# Reading a nanobody's interface with a thioesterase domain, swap by swap

The target is a bacterial protein containing a thioesterase domain. The site spans helices, a run of strands and the loops beside them. The binder is a 120-residue nanobody.

Target sequence: MTIDPKDIDAHHRGTLTELLGVRFVEASRERVVAEVDIRDQLRTVGGPLHGGTLMALADIVGATATFLNLPPGTTTTTVESKTNFFEAGRDGVVRAESTPLHRGRRTMVWQTRVTDASGRLLAMTVQTQMVLEA

Starting nanobody: DVQLVESGGGLVQPGGSLRLSCAASGDITKFFEMGWYRQAPGKQRELVATITRFRVTDYADSVKGRFTISRDNAKNTVYLQMNSLRPEDTAVYYCNALEKKGRLTIEAYWGQGTLVTVSS

Backbone model:
């Protein structure tokens, strides 16, 4: 199953996702990809992309991936999200890609790799999502 | 509070078509899922179709290829296009919406139903 990324983008109007300028590029049950252009409001003092921006981007993409894998009548809540930061992001486009580590009945775990335009790994997030039944 | 009002039910011959509408009193983008259920006399309510806020759809096997669920966020309305109707599709059709109210809390809203009768 693959979804038009524009349907995901439109849903986020008026939210943090829109505020950050996140654009979804690919959305399937196996893989979700989004991008953001680095701009001054997303930086920390001294110029690199804020660590909080990387964390928020990864969280958004991993939660979206979870949502695409939910059975009818269920939703999700984030239990834990942990990010390791490897390199500074300074300019251009930043890309986040989520892929599954675990898709269970009660929890899902996602790995999200955040890279710059050259493919350099800036950060990696592992997050646990709880599956909530109605 | 949210109200859901179904319309579009009626009497139709086998092979015919109907389009059901579910109009919500408020913004439907807050629901993570909306859907249609049906209940025939003497039977349990069963899922017909669902649509998520990302427009991911799911259908009961008995209606796949014949029914299409869709949503219009600007009109706060969800539709069920029912084609190639059969007598076994006869039921009261209910609109459903699911909202995440808290970190661990889900609330369900139901309409009052609209009757669909498929009969010669």
């Amino acid at each position: 199953m693959t979804i038009d990324p524009k349907d995901i983008d439109a849903h986020h109007r008026g939210t943090l996702t829109e505020l950050l300028g996140v654009r979804f590029v690919e959305a399937s049950r196996e893989r979700v990809v989004a991008e953001v252009d680095i701009r001054d409001q997303l930086r920390t003092v001294g110029g690199p992309l804020h660590g909080g921006t990387l964390m928020a981007l990864a969280d958004i993409v991993g939660a979206t991936a979870t949502f695409l894998n939910l059975p009818p009548g269920t939703t999700t809540t984030t239990v834990e999200s942990k990010t390791n930061f490897f390199e500074a992001g300074r300019d251009g486009v930043v890309r986040a890609e989520s892929t599954p580590l675990h898709r269970g009945r009660r929890t899902m775990v996602w790995q999200t790799r955040v890279t710059d335009a050259s493919g350099r790994l800036l950060a990696m997030t592992v997050q646990t999502q709880m599956v909530l039944e109605a | 509070d949210v109200q859901l009002v179904e319309s579009g039910g009626g009497l139709v011959q086998p092979g015919g078509s109907l389009r059901l509408s579910c109009a919500a009193s408020g913004d439907i983008t807050k629901f993570f899922e909306m859907g249609w259920y049906r209940q025939a006399p003497g039977k349990q309510r069963e899922l017909v179709a669902t649509i998520t806020r990302f427009r991911v759809t799911d259908y009961a096997d008995s209606v796949k290829g014949r029914f299409t669920i869709s949503r219009d966020n600007a009109k706060n309305t969800v539709y069920l296009q029912m084609n190639s109707l059969r007598p076994e599709d006869t039921a009261v059709y209910y609109c459903n919406a699911l909202e995440k109210k808290g970190r661990l809390t889900i609330e369900a809203y139901w309409g009052q139903g609209t009757l669909v009768t498929v009969s010669s």

Nothing here is measured in a lab: structures and outcomes alike are computed predictions. Numbering runs sequentially along each chain, not by an antibody scheme.

At the start, the nanobody's CDR2 loop faces target M1, I3 and the helix residues D7, I8, H11 and F67. CDR1 sits around target P72 to T75, and CDR3 lies along the strands at T75 to T78 and L132 to E133. Every swap is in the binder, and each step is made from the running best and compared with it.

## T52→R

Binder T52, in CDR2, has no consistent contact with the target. What's the likely effect of T52→R?

Likely a gain in predicted binding, so this becomes the running best. R52 hydrogen-bonds to the backbone of target L70 and rests against P72, while nearby contacts shift. Arginine's length probably lets it reach a loop that threonine cannot.

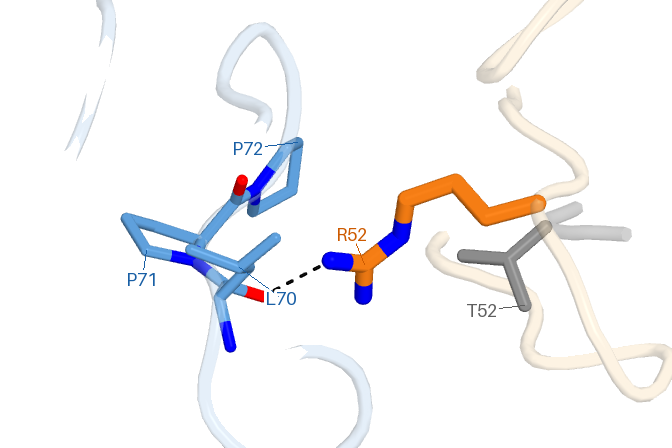
T52→R beside target L70, P71 and P72, with the old side chain gray, the new one orange and target residues blue. Only one of the repeated predictions is pictured each time, with dashes for its possible hydrogen bonds; a bond that most other predictions lack is treated as absent in the text.

## R55→Y and L104→R

Binder R55, in CDR2, forms a salt bridge with target D7, and L104, in CDR3, grazes target M130 and L132. Do these swaps tend to improve or spoil binding?

They are predicted to do neither, and are dropped. Y55 touches target D7 without the charge pairing, while R104 lies more fully against M130 and L132. The changes may offset each other, or both may matter little.

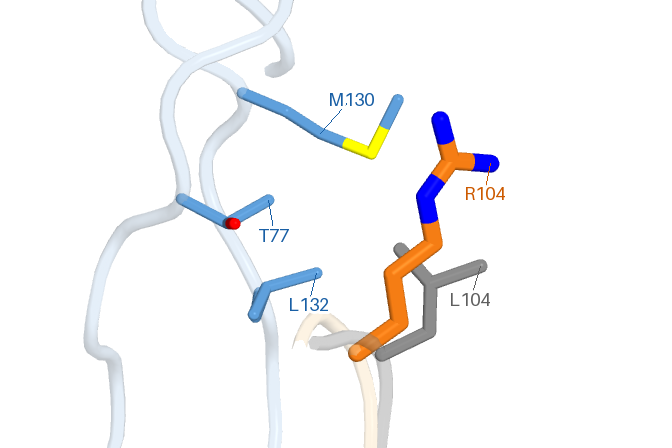
L104→R with target T77, M130 and L132.

## R52→K and L104→F

Binder R52 meets target L70 and P72, while L104 brushes M130 and L132. Would this pair be worth keeping?

Not especially; predicted binding barely changes. K52 keeps the backbone hydrogen bond to target L70 but loses P72, and F104 touches target T77 and M130. Lysine, another long hydrogen-bond donor, seems able to do arginine's main job.

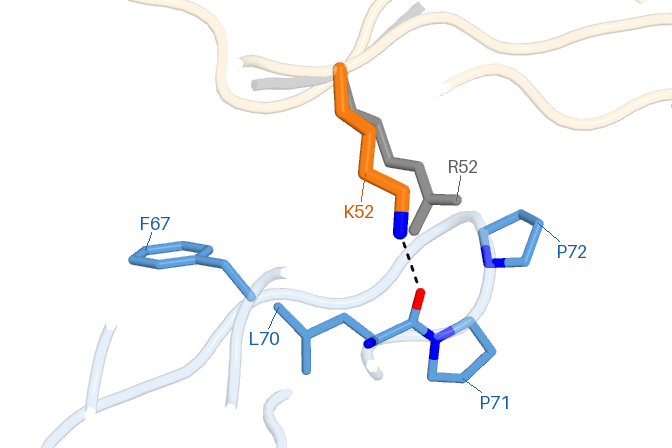
R52→K near target F67, L70, P71 and P72.

## R52→L and V56→N

Binder R52 bonds to the target's L70 backbone, and V56, also in CDR2, touches target M1. Is this variant a gain or a loss?

Seemingly a large loss: the prediction no longer places the nanobody reliably. Leucine's side chain cannot donate a hydrogen bond, and asparagine brings a polar group to a greasy patch. Either or both could be responsible, and neither is kept.

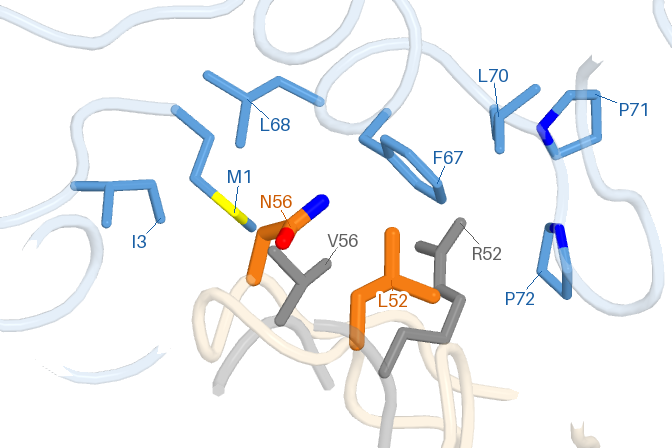
V56→N and R52→L with target M1, I3, F67, L70 and P72.

## V56→L and R103→A

Binder V56 touches target M1. In CDR3, R103 lies against target T77 and hydrogen-bonds with T77 and T78. What's the likely effect of replacing both?

Likely no real change in predicted binding, so the running best stands. L56 reaches target M1, I3 and F67. A103 retains the bond from its backbone to target T77 but loses the other contacts, which may cancel any benefit from leucine.

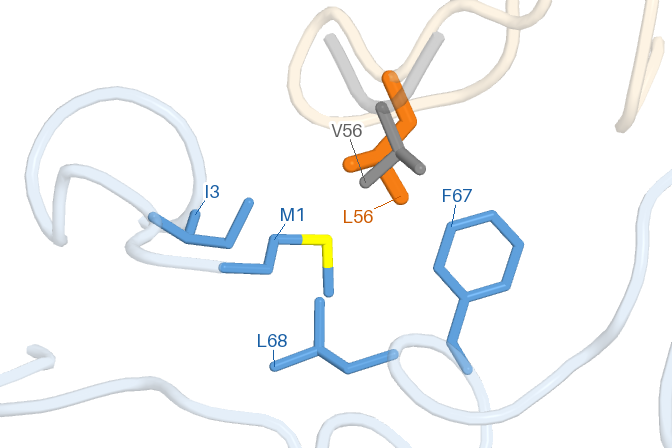
V56→L among target M1, I3, F67 and L68.

## R55→K and V56→L

Binder R55 pairs with target D7, and V56 rests on target M1. Does changing these neighbors tend to help or hurt?

It is predicted to help, and both swaps join the running best. K55 preserves the salt bridge, while L56 again spreads across target M1, I3 and F67. Fuller coverage of this hydrophobic patch is a plausible reason, though neither swap is tested alone.

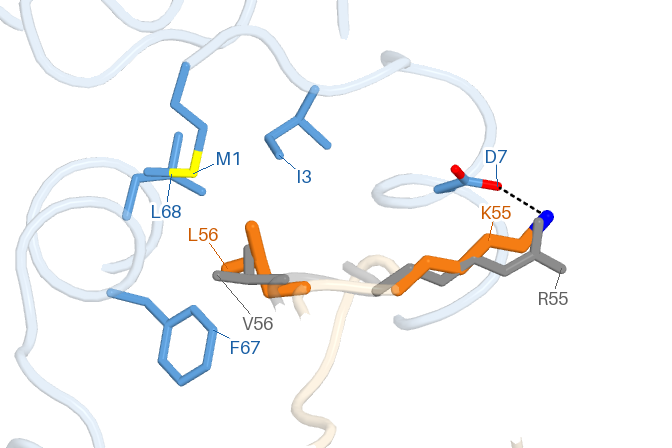
V56→L and R55→K with target M1, I3, D7 and F67.

## R53→M

Binder R53, in CDR2, hydrogen-bonds to target H11 and lies against H11 and F67. Would methionine be worth adopting?

Not especially; modelled binding is about the same, and R53 stays. M53 gives up the hydrogen bond but touches both target rings. This suggests that the long side chain's packing matters more than its charged tip.

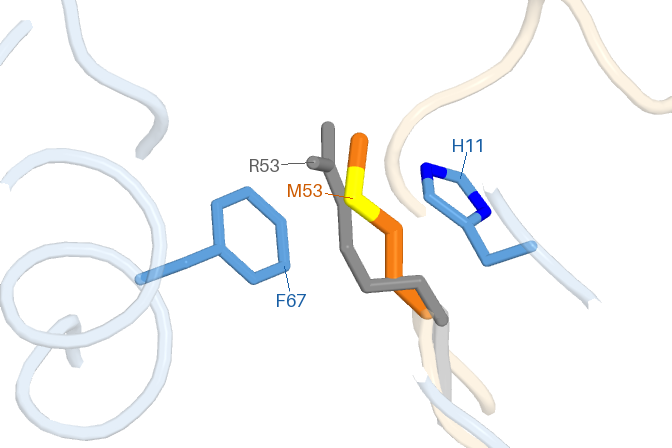
R53→M beside target H11 and F67.

## F32→T and R53→M

Binder F32, in CDR1, covers target T74 and T75, while R53 meets H11 and F67. Is this pair a gain or a loss?

Seemingly a loss in predicted binding, so it is set aside. T32 reaches only target T75, and binder L98 loses touch with target A134. Since R53→M alone is neutral, losing the broad ring at position 32 is the likely cause.

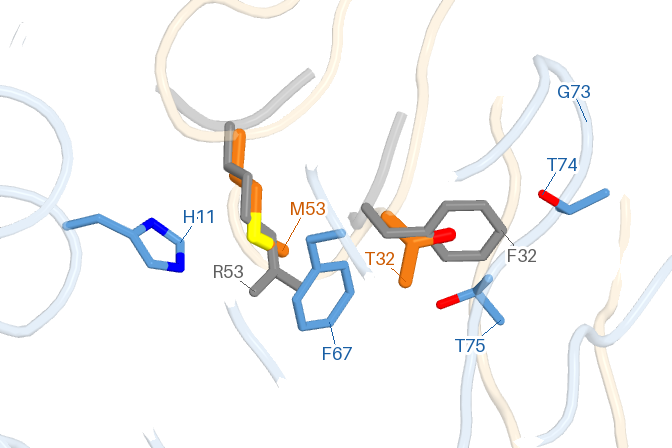
R53→M and F32→T with target H11, F67, T74 and T75.

## F32→N and R53→N

Again binder F32 sits on target T74 and T75, and R53 on H11 and F67. What's the likely effect of asparagine at both?

Likely a large loss in predicted binding, and the pair is discarded. N32 misses target T74, and N53 touches H11 and F67 without the hydrogen bond. Small polar side chains probably cover these surfaces poorly, but the blame cannot be divided.

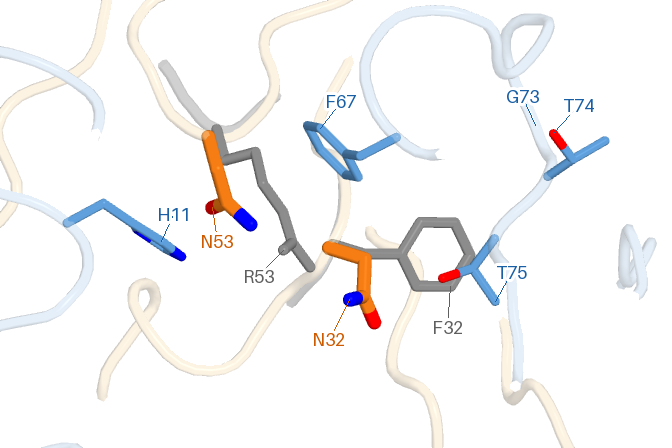
R53→N and F32→N with target H11, F67, T74 and T75.

## F32→R

Here only binder F32, the ring over target T74 and T75, changes. Does arginine tend to improve or spoil binding?

It is predicted to spoil it badly, so F32 stays. R32 touches and hydrogen-bonds to target T75, but T74 is uncovered and the contact between binder L98 and target A134 disappears. A flexible, charged chain apparently cannot replace a flat hydrophobic ring, even with an added bond.

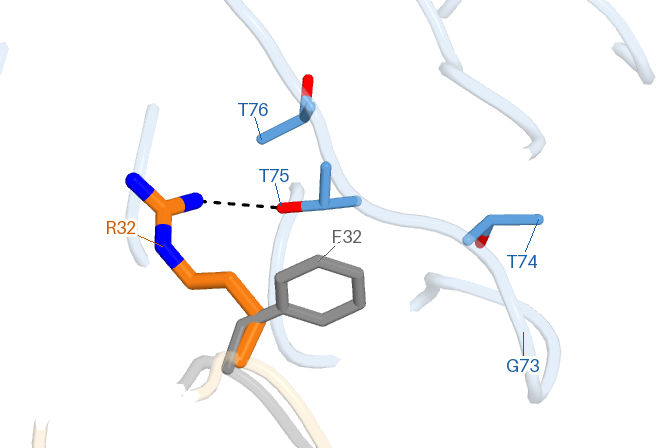
F32→R beside target G73, T74, T75 and T76.

## L56→G and D58→N

Binder L56 touches target M1, I3 and F67, and D58, also in CDR2, touches target P72. Would these swaps be worth keeping?

No, predicted binding falls sharply, and no dependable arrangement emerges. Glycine removes the side chain from the hydrophobic patch and may loosen the loop. That looks more disruptive than exchanging aspartate for similarly sized asparagine, though this step cannot separate them.

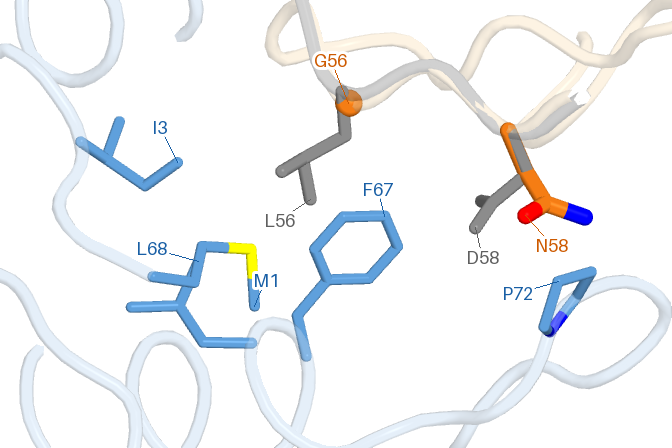
L56→G and D58→N, drawn on the earlier design's pose, with target M1, I3, F67 and P72.

## R53→M and D58→Y

Binder R53 contacts target H11 and F67, and D58 rests against P72. Is this variant a gain or a loss?

Seemingly neither; the prediction is a wash, and the running best holds. M53 behaves as before, and Y58 still touches target P72. Position 58 appears to accommodate a ring and not to need its negative charge.

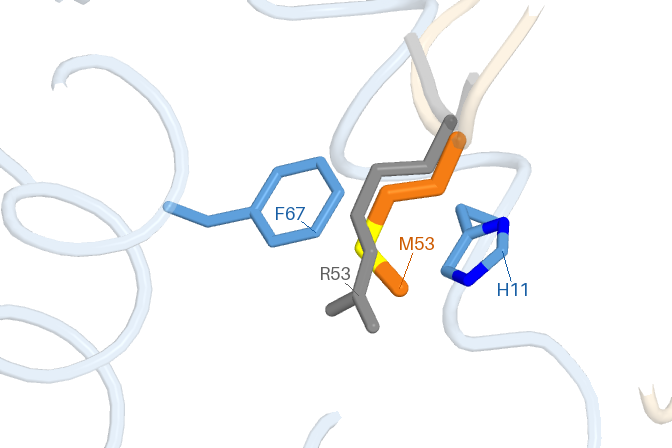
R53→M next to target H11 and F67.

## L56→G and L104→I

Binder L56 spans target M1, I3 and F67, while L104 now rests on target M130. What's the likely effect of these swaps?

Likely a large loss in predicted binding, with the nanobody's placement uncertain, so neither is kept. Position 104 has accepted very different residues in other pairs, and both variants with G56 fare badly. Glycine is therefore the stronger suspect.

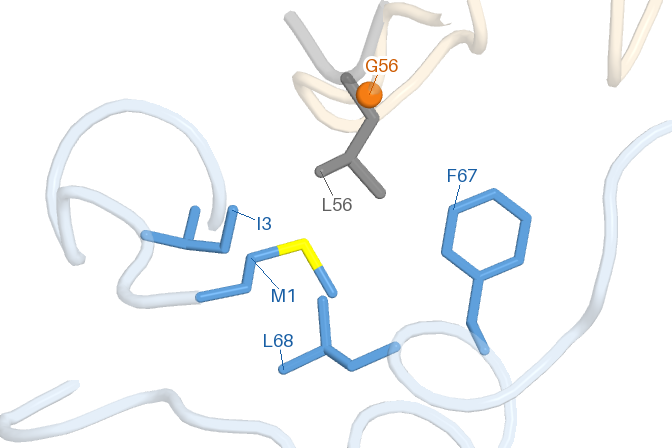
L56→G, drawn on the earlier design's pose, with target M1, I3, F67 and L68.

## F32→A and L56→F

Binder F32 covers target T74 and T75, and L56 meets M1, I3 and F67. Does this pair tend to help or hurt?

It is predicted to hurt a great deal, and is dropped. A32 touches only target T75, F56 keeps M1 and I3 but not F67, and several contacts elsewhere vanish. The result fits the other replacements of F32, so it says little about F56 itself.

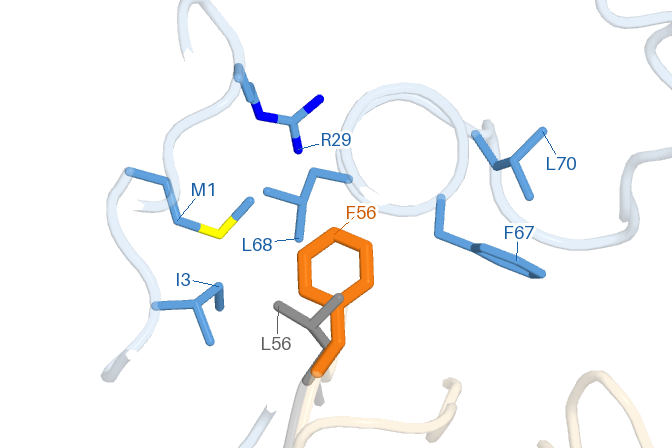
L56→F among target M1, I3, F67, L68 and L70.

## E33→A and D58→P

Binder E33, in CDR1, touches target P72 and hydrogen-bonds to the G73 backbone. Binder D58 also touches that proline. Would changing both be worthwhile?

No, predicted binding declines steeply. A33 makes no lasting contact, while P58 still meets target P72. The lost hydrogen bond may be the cause, but proline could also strain the binder's backbone.

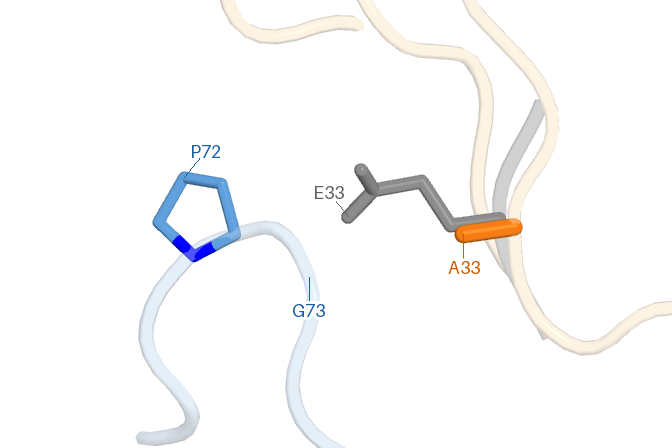
E33→A beside target P72 and G73.

## F54→E

Binder F54, in CDR2, nestles among target I8, H11, T64, F67 and L68. Is glutamate here a gain or a loss?

Seemingly a large loss, with no convincing bound structure predicted, so it is not adopted. Burying a negative charge in this largely hydrophobic pocket is probably costly, and the ring's packing is gone too.

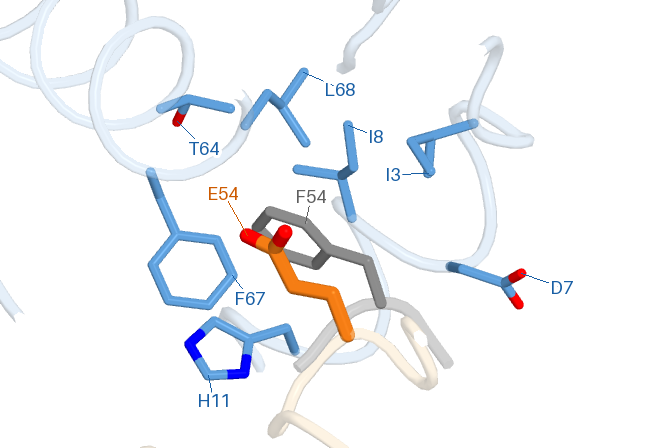
F54→E, drawn on the earlier design's pose, with target I8, H11, T64, F67 and L68.

## F54→Y and D58→F

Binder F54 fills that same pocket between the target's helices, and D58 touches target P72. What's the likely effect of these swaps?

Likely a gain in predicted binding, and both enter the running best. Y54 keeps the same pocket neighbors, and F58 rests on target P72, so the contacts alone do not explain the gain. Rings often stack well on proline, but Y58 brought no gain alongside M53, and neither swap can take sole credit.

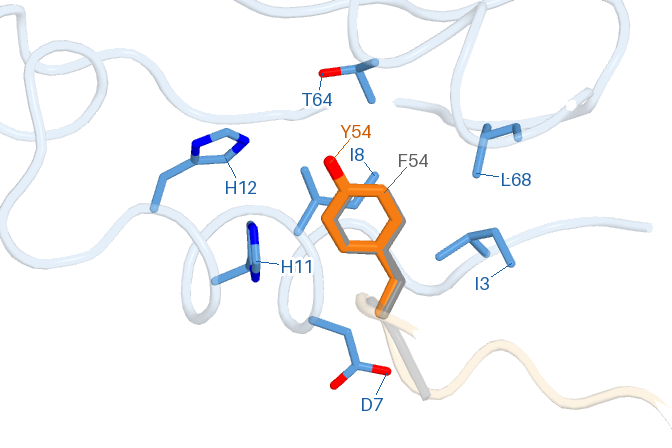
F54→Y among target I8, H11, H12, T64 and L68.

## What this target wants from a binder

The best design overall carries T52→R, F54→Y, R55→K, V56→L and D58→F, all in CDR2. It is predicted to bind far better than the start, with a confidently modelled interface.

Final nanobody: DVQLVESGGGLVQPGGSLRLSCAASGDITKFFEMGWYRQAPGKQRELVATIRRYKLTFYADSVKGRFTISRDNAKNTVYLQMNSLRPEDTAVYYCNALEKKGRLTIEAYWGQGTLVTVSS

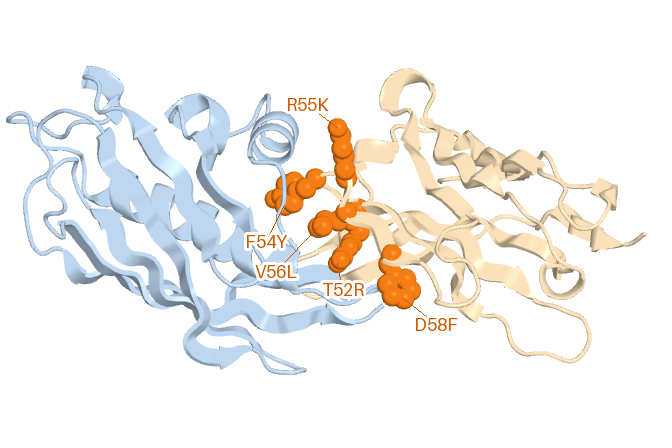
The whole final complex, with the target pale blue, the binder pale orange and side chains that differ from the start as orange spheres.

The predictions favor aromatic rings at two binder positions: 54, in the pocket formed by target I8, H11, T64, F67 and L68, and 32, over target T74 and T75. They also favor a long hydrogen-bond donor at 52 to reach the target's L70 backbone. On evidence from paired swaps, they support leucine at 56 against target M1 and I3, and keeping E33 for its bond to target G73.

Elsewhere in the binder there is more freedom. Position 53 takes arginine or methionine, 58 accepts a ring against target P72, and 104 seems tolerant. Lysine at 55 pairs with target D7, though that salt bridge is not shown to be essential. Binder L98, K100 and I106 contact the target's strands and adjoining loops but are untested.

The predictions argue against a negative charge at binder 54, small or charged replacements for F32, and glycine at 56. An added hydrogen bond is not expected to make up for a lost ring.